# Designing a nanobody against a DUF1893 protein

The target was a DUF1893 domain-containing protein from Atopobiaceae.

Target sequence: MWSRSMVGTSTPATSDADMARARELLLAGGTTVAAVKGDVVLTSMEKGVRPLMKWVSRGISLEGFSVADKVVGKAPALLYCLLRARAVYAPVMSLPAKKMLEERGIAVSYDVGVNQVLNARRTGQCPVDASVADIDNPEAGLEAIGKCLERLAGTGGPAASHQ

Starting nanobody, numbered sequentially along the chain: QVQLQESGGGLVQAGGSLRLSCAVSGIDVDDTNMYWYRQAPGKQRELVAIIFMLGSKSYADSAKGRFTISRDNTKNTVYLQMDNLKPEDTAVYYCNADEDSISYWGQGTQVTVSS

In silico complex, binder last:
Amino acid sequence: MWSRSMVGTSTPATSDADMARARELLLAGGTTVAAVKGDVVLTSMEKGVRPLMKWVSRGISLEGFSVADKVVGKAPALLYCLLRARAVYAPVMSLPAKKMLEERGIAVSYDVGVNQVLNARRTGQCPVDASVADIDNPEAGLEAIGKCLERLAGTGGPAASHQ
Amino acid sequence: QVQLQESGGGLVQAGGSLRLSCAVSGIDVDDTNMYWYRQAPGKQRELVAIIFMLGSKSYADSAKGRFTISRDNTKNTVYLQMDNLKPEDTAVYYCNADEDSISYWGQGTQVTVSS
Repeated sequence: MWSRSMVGTSTPATSDADMARARELLLAGGTTVAAVKGDVVLTSMEKGVRPLMKWVSRGISLEGFSVADKVVGKAPALLYCLLRARAVYAPVMSLPAKKMLEERGIAVSYDVGVNQVLNARRTGQCPVDASVADIDNPEAGLEAIGKCLERLAGTGGPAASHQ
Repeated sequence: QVQLQESGGGLVQAGGSLRLSCAVSGIDVDDTNMYWYRQAPGKQRELVAIIFMLGSKSYADSAKGRFTISRDNTKNTVYLQMDNLKPEDTAVYYCNADEDSISYWGQGTQVTVSS
């Protein structure tokens, strides 16, 4: 008997109007993420997890939102869990991200599944996803992601922190 | 300036094959990820295949085992070989590249698969 996590197949894309609008906004260009709930729309053109980190820090909730995001690895997935998104669609999603989202009851759809999201140079795994590879608690993930972003900005370690 | 132009679409009977081409200028096809999307009538545009900068490939489940993405760096061209075509593959197929925050799209090429 098949489960919602069928191997080798993506779940059907949600047909609701909010998700359809989020996907249209995403592919029109100029955005990396679009979240929609009725008339409320949040978008960003910032890369990676940065828009999600900002939304978390501002106390934003995505409860009831349908989200389209260009690439979802485990780090964005942990943040969507904190944001309490209703549904996440991505053209590209990693298997660890799919698992994290499904375990937290977030509806998942994607076009292409990958074992891992790669870094910008395609030489290895995305460093932000690597920083949370062994973290399943979203609050711990948020902390690890923040530290990773500081290191990528060239301020690694507590002595270089501008906190 | 980045330009993408698809060709090779057409009408084909179910079970047949087509090869799509995407001629690219303004960027090198081996210096970025290259994508094929498709959009069927009344449906959302969906990703079908990726060829990553270093040459690895990934496919949507609907395409696995039937479609092959490839590239020819000397012609700066990306291909989508489509075999064992089905009526549900009927769509406009788009070549895509992302450069920074800008998405570049071709005009699309129509593929029609008759029963």

All structures and effects described here were predicted by computation, and none was measured in an experiment.

## The CDR loops at target K70, R122 and K47

The first mutant was D98→R in the nanobody's CDR3, where the aspartate formed a salt bridge with target K70. Predicted affinity fell sharply relative to the starting design, which remained the baseline. The mutant could not be placed reliably on the target, probably because an attractive charge pair had become a repulsive one.

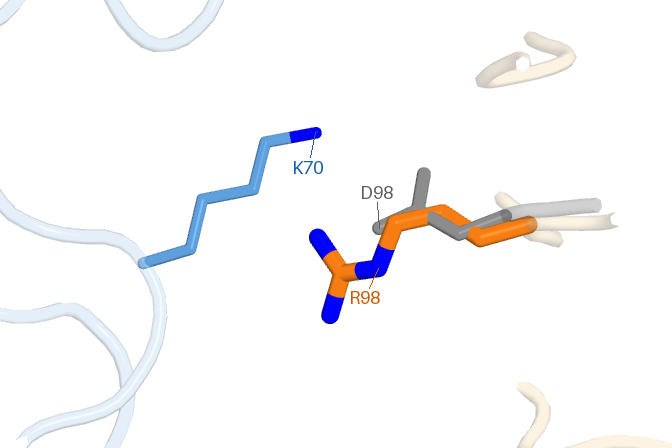
D98→R beside target K70, overlaid on the earlier pose, with the old side chain in gray, the new one in orange and target residues in blue. Dashes in these pictures mark polar contacts in a single prediction; the text goes by what most predictions agree on, which may be fewer bonds.

L54→W altered a CDR2 leucine that only grazed target R121, R122 and T123. The predicted effect was strongly negative. No dependable binding arrangement emerged, and a large, rigid indole may be hard to accommodate beside this target segment.

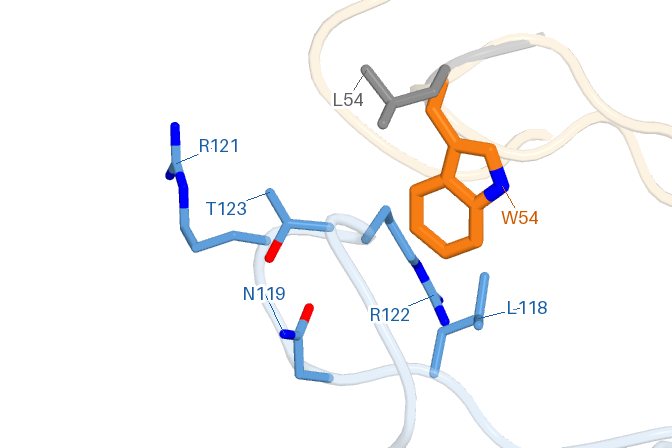
L54→W overlaid on the earlier pose, with target L118, N119 and R121 to T123.

F52→S, also in CDR2, removed a ring that lay against target R122. This mutant underperformed in silico. Serine still touched R122 and added a hydrogen bond to it, but that apparently did not repay the loss of a broad aromatic surface.

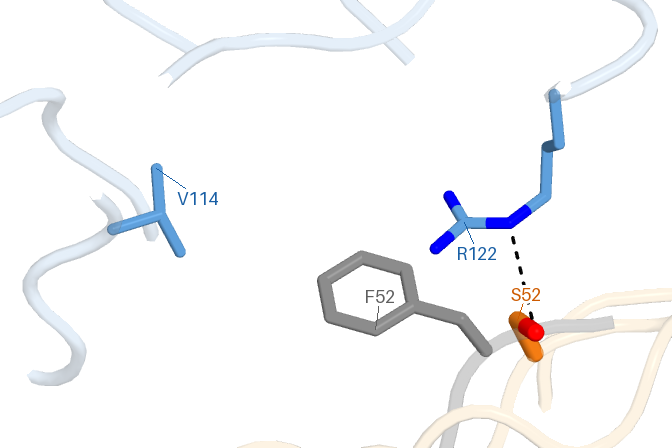
F52→S with target V114 and R122.

In CDR3, D100→S replaced the salt-bridge partner of target K47. Predicted affinity hardly moved, and the mutation was not kept. Serine made no lasting contact with the target, so the bridge seemed dispensable in this background.

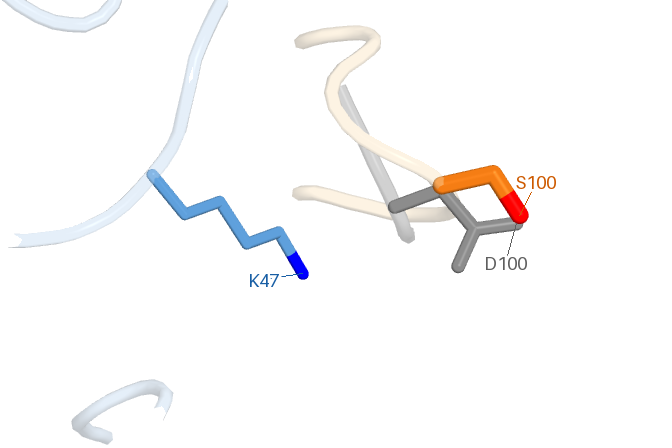
D100→S with target K47.

S103→N changed a CDR3 serine that was hydrogen-bonded to target K70. The predicted effect was neutral, leaving the baseline in place. Asparagine preserved the bond, suggesting that either polar group could serve, although nanobody F52 lost its contact with target R122.

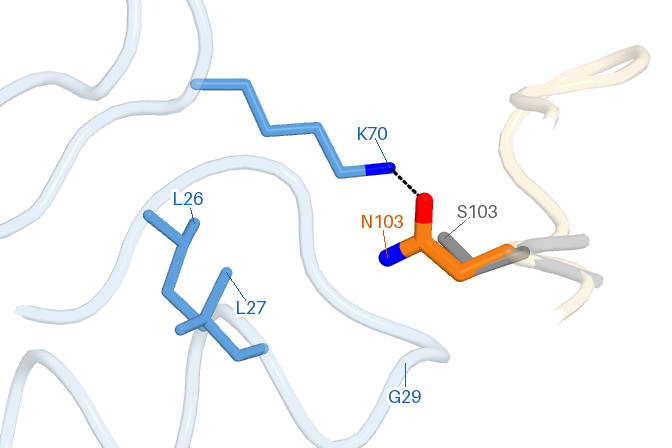
S103→N with target L26, L27, G29 and K70.

In CDR1, N33→T replaced an asparagine that was hydrogen-bonded to target R122. The mutant performed like the baseline in silico and was set aside. Threonine did not consistently reach the target, which implied that the original bond contributed little.

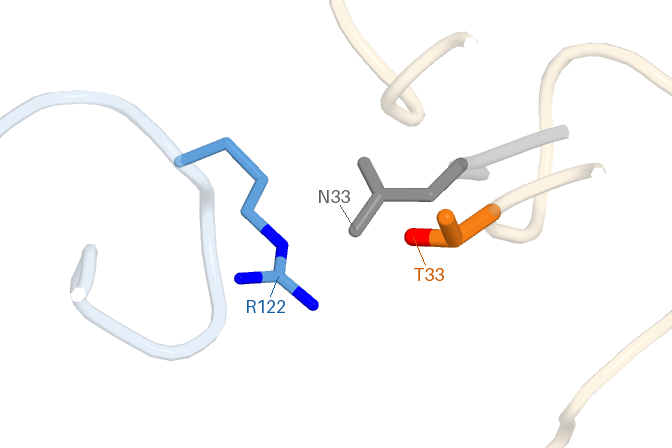
N33→T with target R122.

N33→D put a negative charge on that same partner of R122. This was predicted to impair binding severely. An aspartate near an arginine looks attractive, yet the complex could not be modelled with confidence. Since threonine was tolerated, the added charge was a likelier cause than the missing amide, though the contacts did not show why.

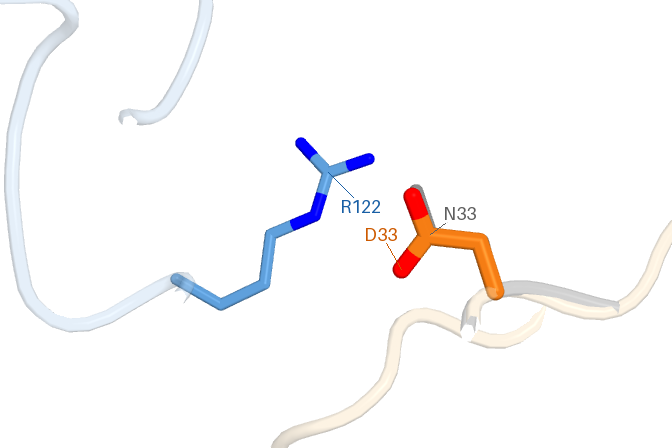
N33→D overlaid on the earlier pose, with target R122.

L54→Y offered a phenol in place of the leucine that brushed target R121 to T123. Predicted affinity dropped steeply. As with tryptophan, the placement of the nanobody was uncertain, hinting again that a bulky ring suited this position poorly.

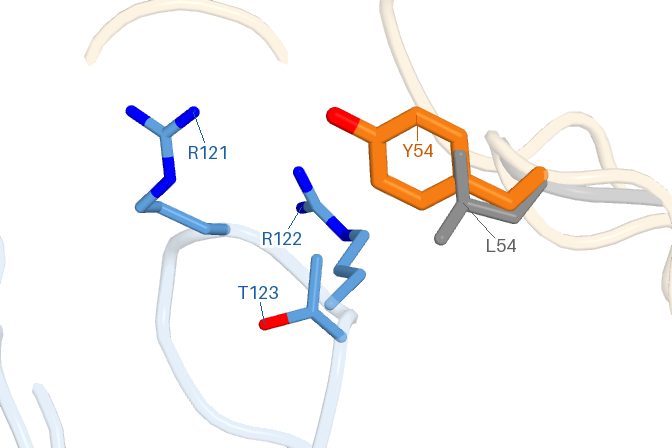
L54→Y with target R121, R122 and T123.

## CDR3 and the face around target V92 and V112

E99→D shortened a CDR3 side chain that had no persistent contact with the target. The mutation was predicted to improve binding and entered the baseline. D99 stayed clear of the target too, but nanobody D100 now rested against target K47, while S103 lost its hydrogen bond to target K70. The benefit was probably indirect, perhaps a small rearrangement of CDR3.

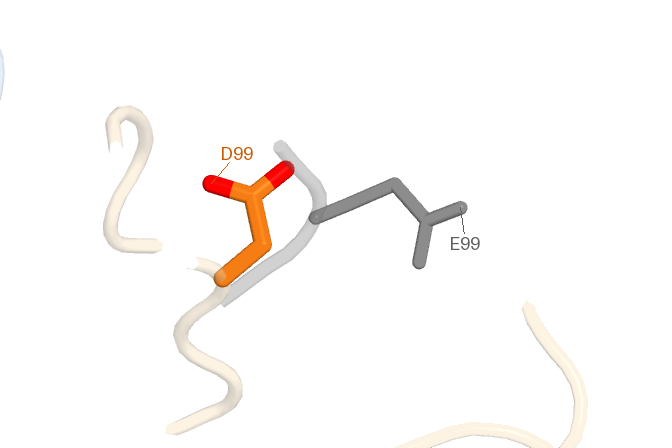
E99→D, with no target residue near enough to be drawn.

Y35→W enlarged a CDR1 residue that likewise lacked a stable partner on the target. It was expected to hurt binding. Tryptophan reached target V92, nanobody Q44 gained a hydrogen bond to the backbone of target A20, and nanobody M53 met target R121. These gains did not explain the result, and they showed that added contacts need not mean a better prediction.

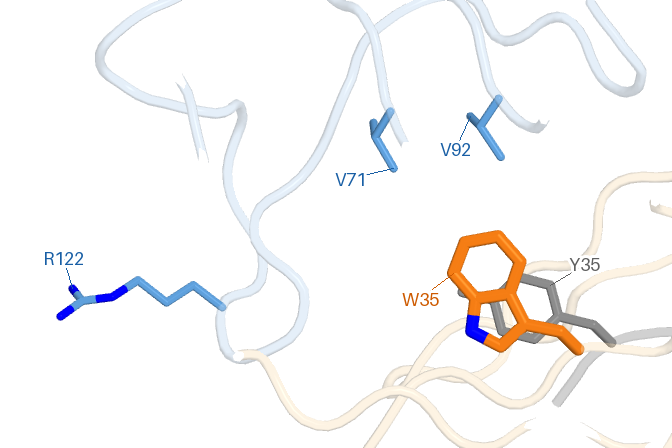
Y35→W with target V71, V92 and R122.

L54→F replaced a leucine that, in the new baseline, leaned on target T123. The mutant underperformed by a wide margin in silico. Phenylalanine lay against target R121 and R122 instead. With tryptophan and tyrosine behaving similarly, the shared aromatic bulk was the likely problem.

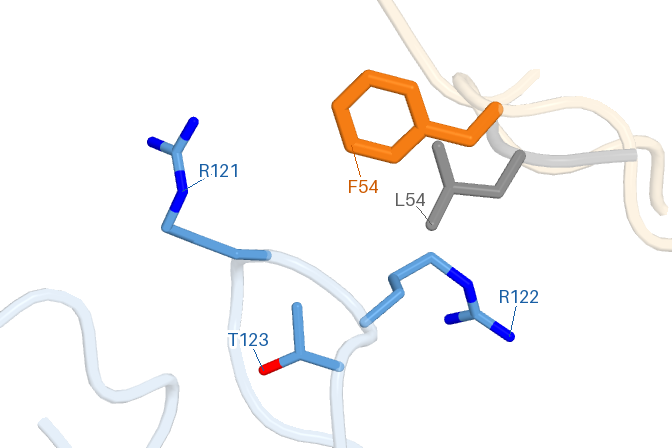
L54→F with target R121, R122 and T123.

Y59→P changed a CDR2 tyrosine in slight contact with target V112. The predicted effect was heavily negative, and no reliable complex was obtained. Proline restricts the backbone and lacks an amide hydrogen, so it may have distorted this part of the nanobody.

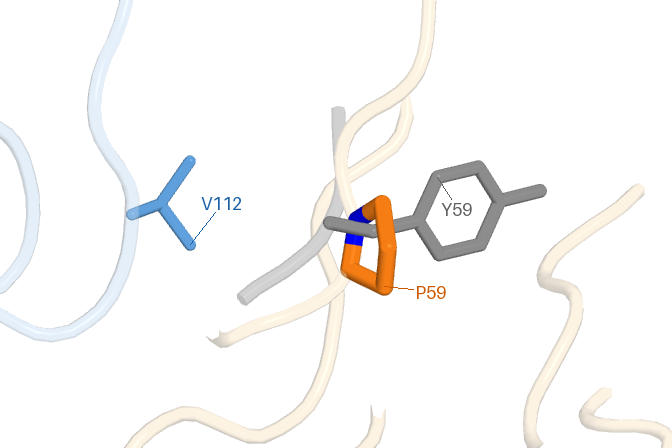
Y59→P with target V112.

## Target K47, the R122 loop and K70

D100→N neutralized the aspartate that now both rested on target K47 and formed a salt bridge with it. Predicted affinity fell. Asparagine kept the contact but lost the charge pairing. Serine had been tolerated here before E99→D, so the charge may have mattered more once D99 was present, or asparagine may simply have fitted less well.

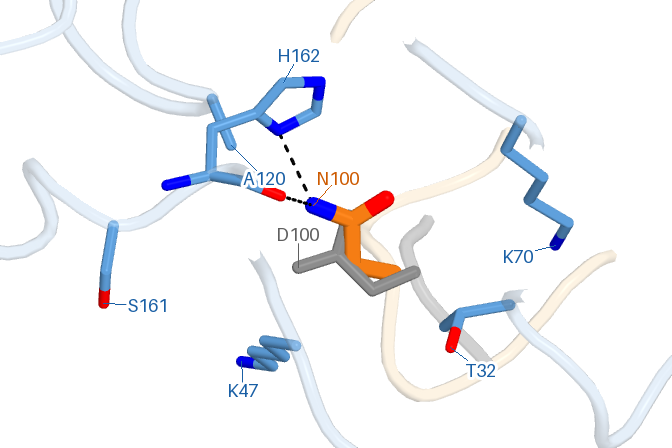
D100→N with target T32, K47, K70, A120, S161 and H162.

M53→W enlarged a CDR2 methionine that had no regular target contact in this baseline. It was expected to hurt binding badly. The modelled placement was unreliable, so crowding near the target's R122 loop remained only a possible explanation.

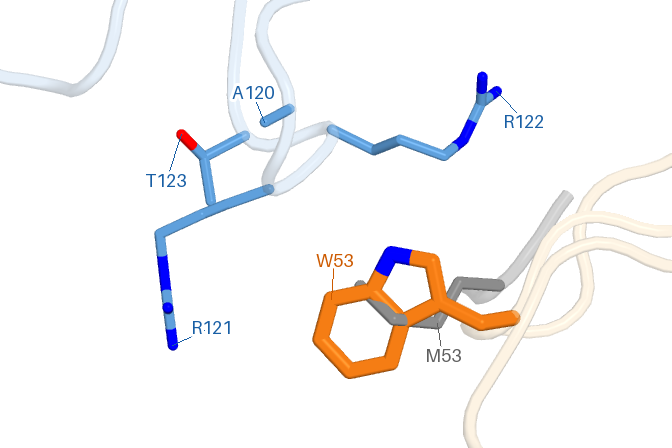
M53→W with target A120, R121, R122 and T123.

F52→W expanded the ring that sat against target L118 and R122. The mutant outperformed the baseline in silico and took its place. The indole settled against V92, on a target strand. Taken with the serine result, this suggested that position 52 benefited from a large aromatic group able to cover hydrophobic surface.

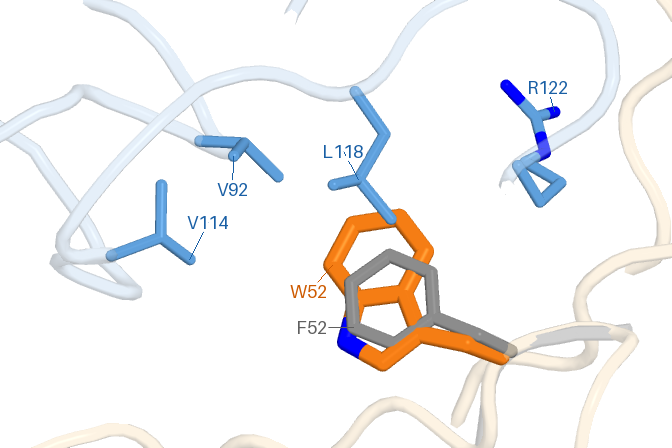
F52→W with target V92, V114, L118 and R122.

L54→N was made with W52 and D99 in place, where the leucine lightly touched target R121 and R122. Predicted affinity rose, and the mutation was carried forward. Asparagine nestled against R122. A compact polar side chain plausibly suited this charged neighborhood better than leucine or the rings, although the rings had been tried only alongside F52.

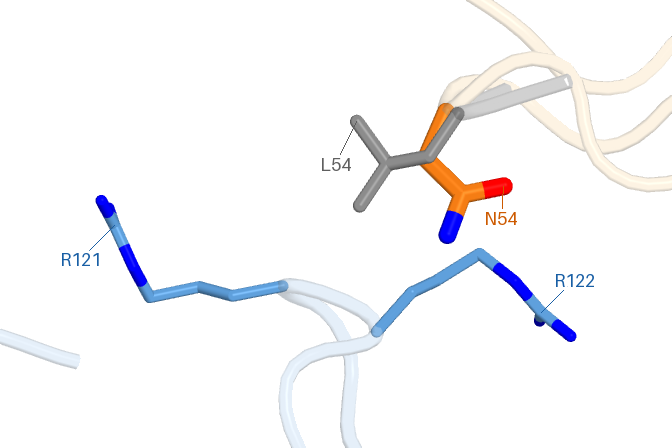
L54→N with target R121 and R122.

S103→T added a methyl group to a serine that now only skimmed target L27, G29 and K70. Predicted binding was essentially unchanged, and the baseline kept serine. Threonine formed a hydrogen bond to K70, and nanobody D100 regained its salt bridge with target K47. As with asparagine, polar contact from position 103 seemed to offer no net advantage.

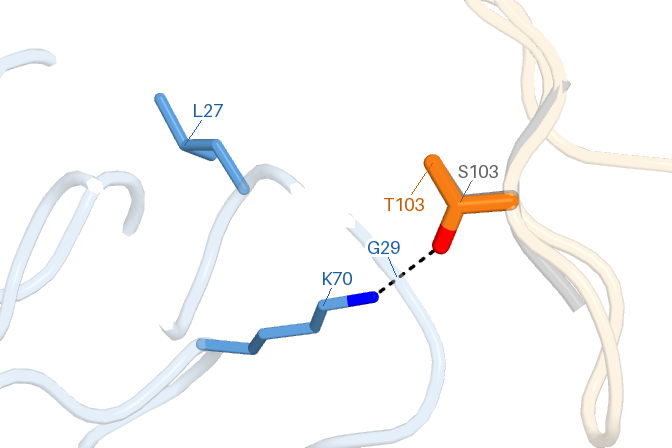
S103→T with target L27, G29 and K70.

## The whole interface

The best design carried F52→W + L54→N + E99→D. It far outperformed the starting nanobody in silico, and its interface was modelled with confidence.

Final sequence: QVQLQESGGGLVQAGGSLRLSCAVSGIDVDDTNMYWYRQAPGKQRELVAIIWMNGSKSYADSAKGRFTISRDNTKNTVYLQMDNLKPEDTAVYYCNADDDSISYWGQGTQVTVSS

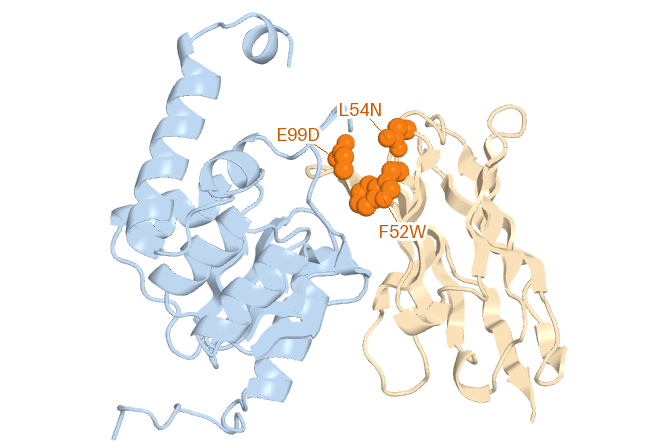
The final complex, with the target in pale blue, the nanobody in pale orange and the side chains that differ from the start as orange spheres.

Much of the modelled interface came from the nanobody framework. Its Y37, R45 and W105 gathered around target L27, and its Q44 lay against A20 and R23 of the same helical region. Nanobody L47 covered target P91, D111 and V112, with I50 of CDR2 also touching V112. Nanobody E46 remained close to the like-charged target D111. None of these positions was mutated, so their preferences were not established.

In CDR2, the predictions favored a large aromatic residue at position 52, with tryptophan spanning target V92 and R122 in the final model, and a small polar asparagine at 54 beside R122. In CDR3, they favored keeping D98 paired with target K70 and using aspartate at 99, despite its lack of direct contact. In that setting they also preferred aspartate to asparagine at 100, next to target K47. Position 103 accepted each small polar residue tried, and position 33 accepted asparagine or threonine.

The predictions argued most strongly against arginine at nanobody position 98, aromatic rings at 54, tryptophan at 53, proline at 59 and aspartate at 33, and less strongly against serine at 52 and tryptophan at 35. Overall, they favored aromatic bulk at position 52 specifically, a compact polar residue beside the target's R122 loop, and acidic side chains facing its lysines.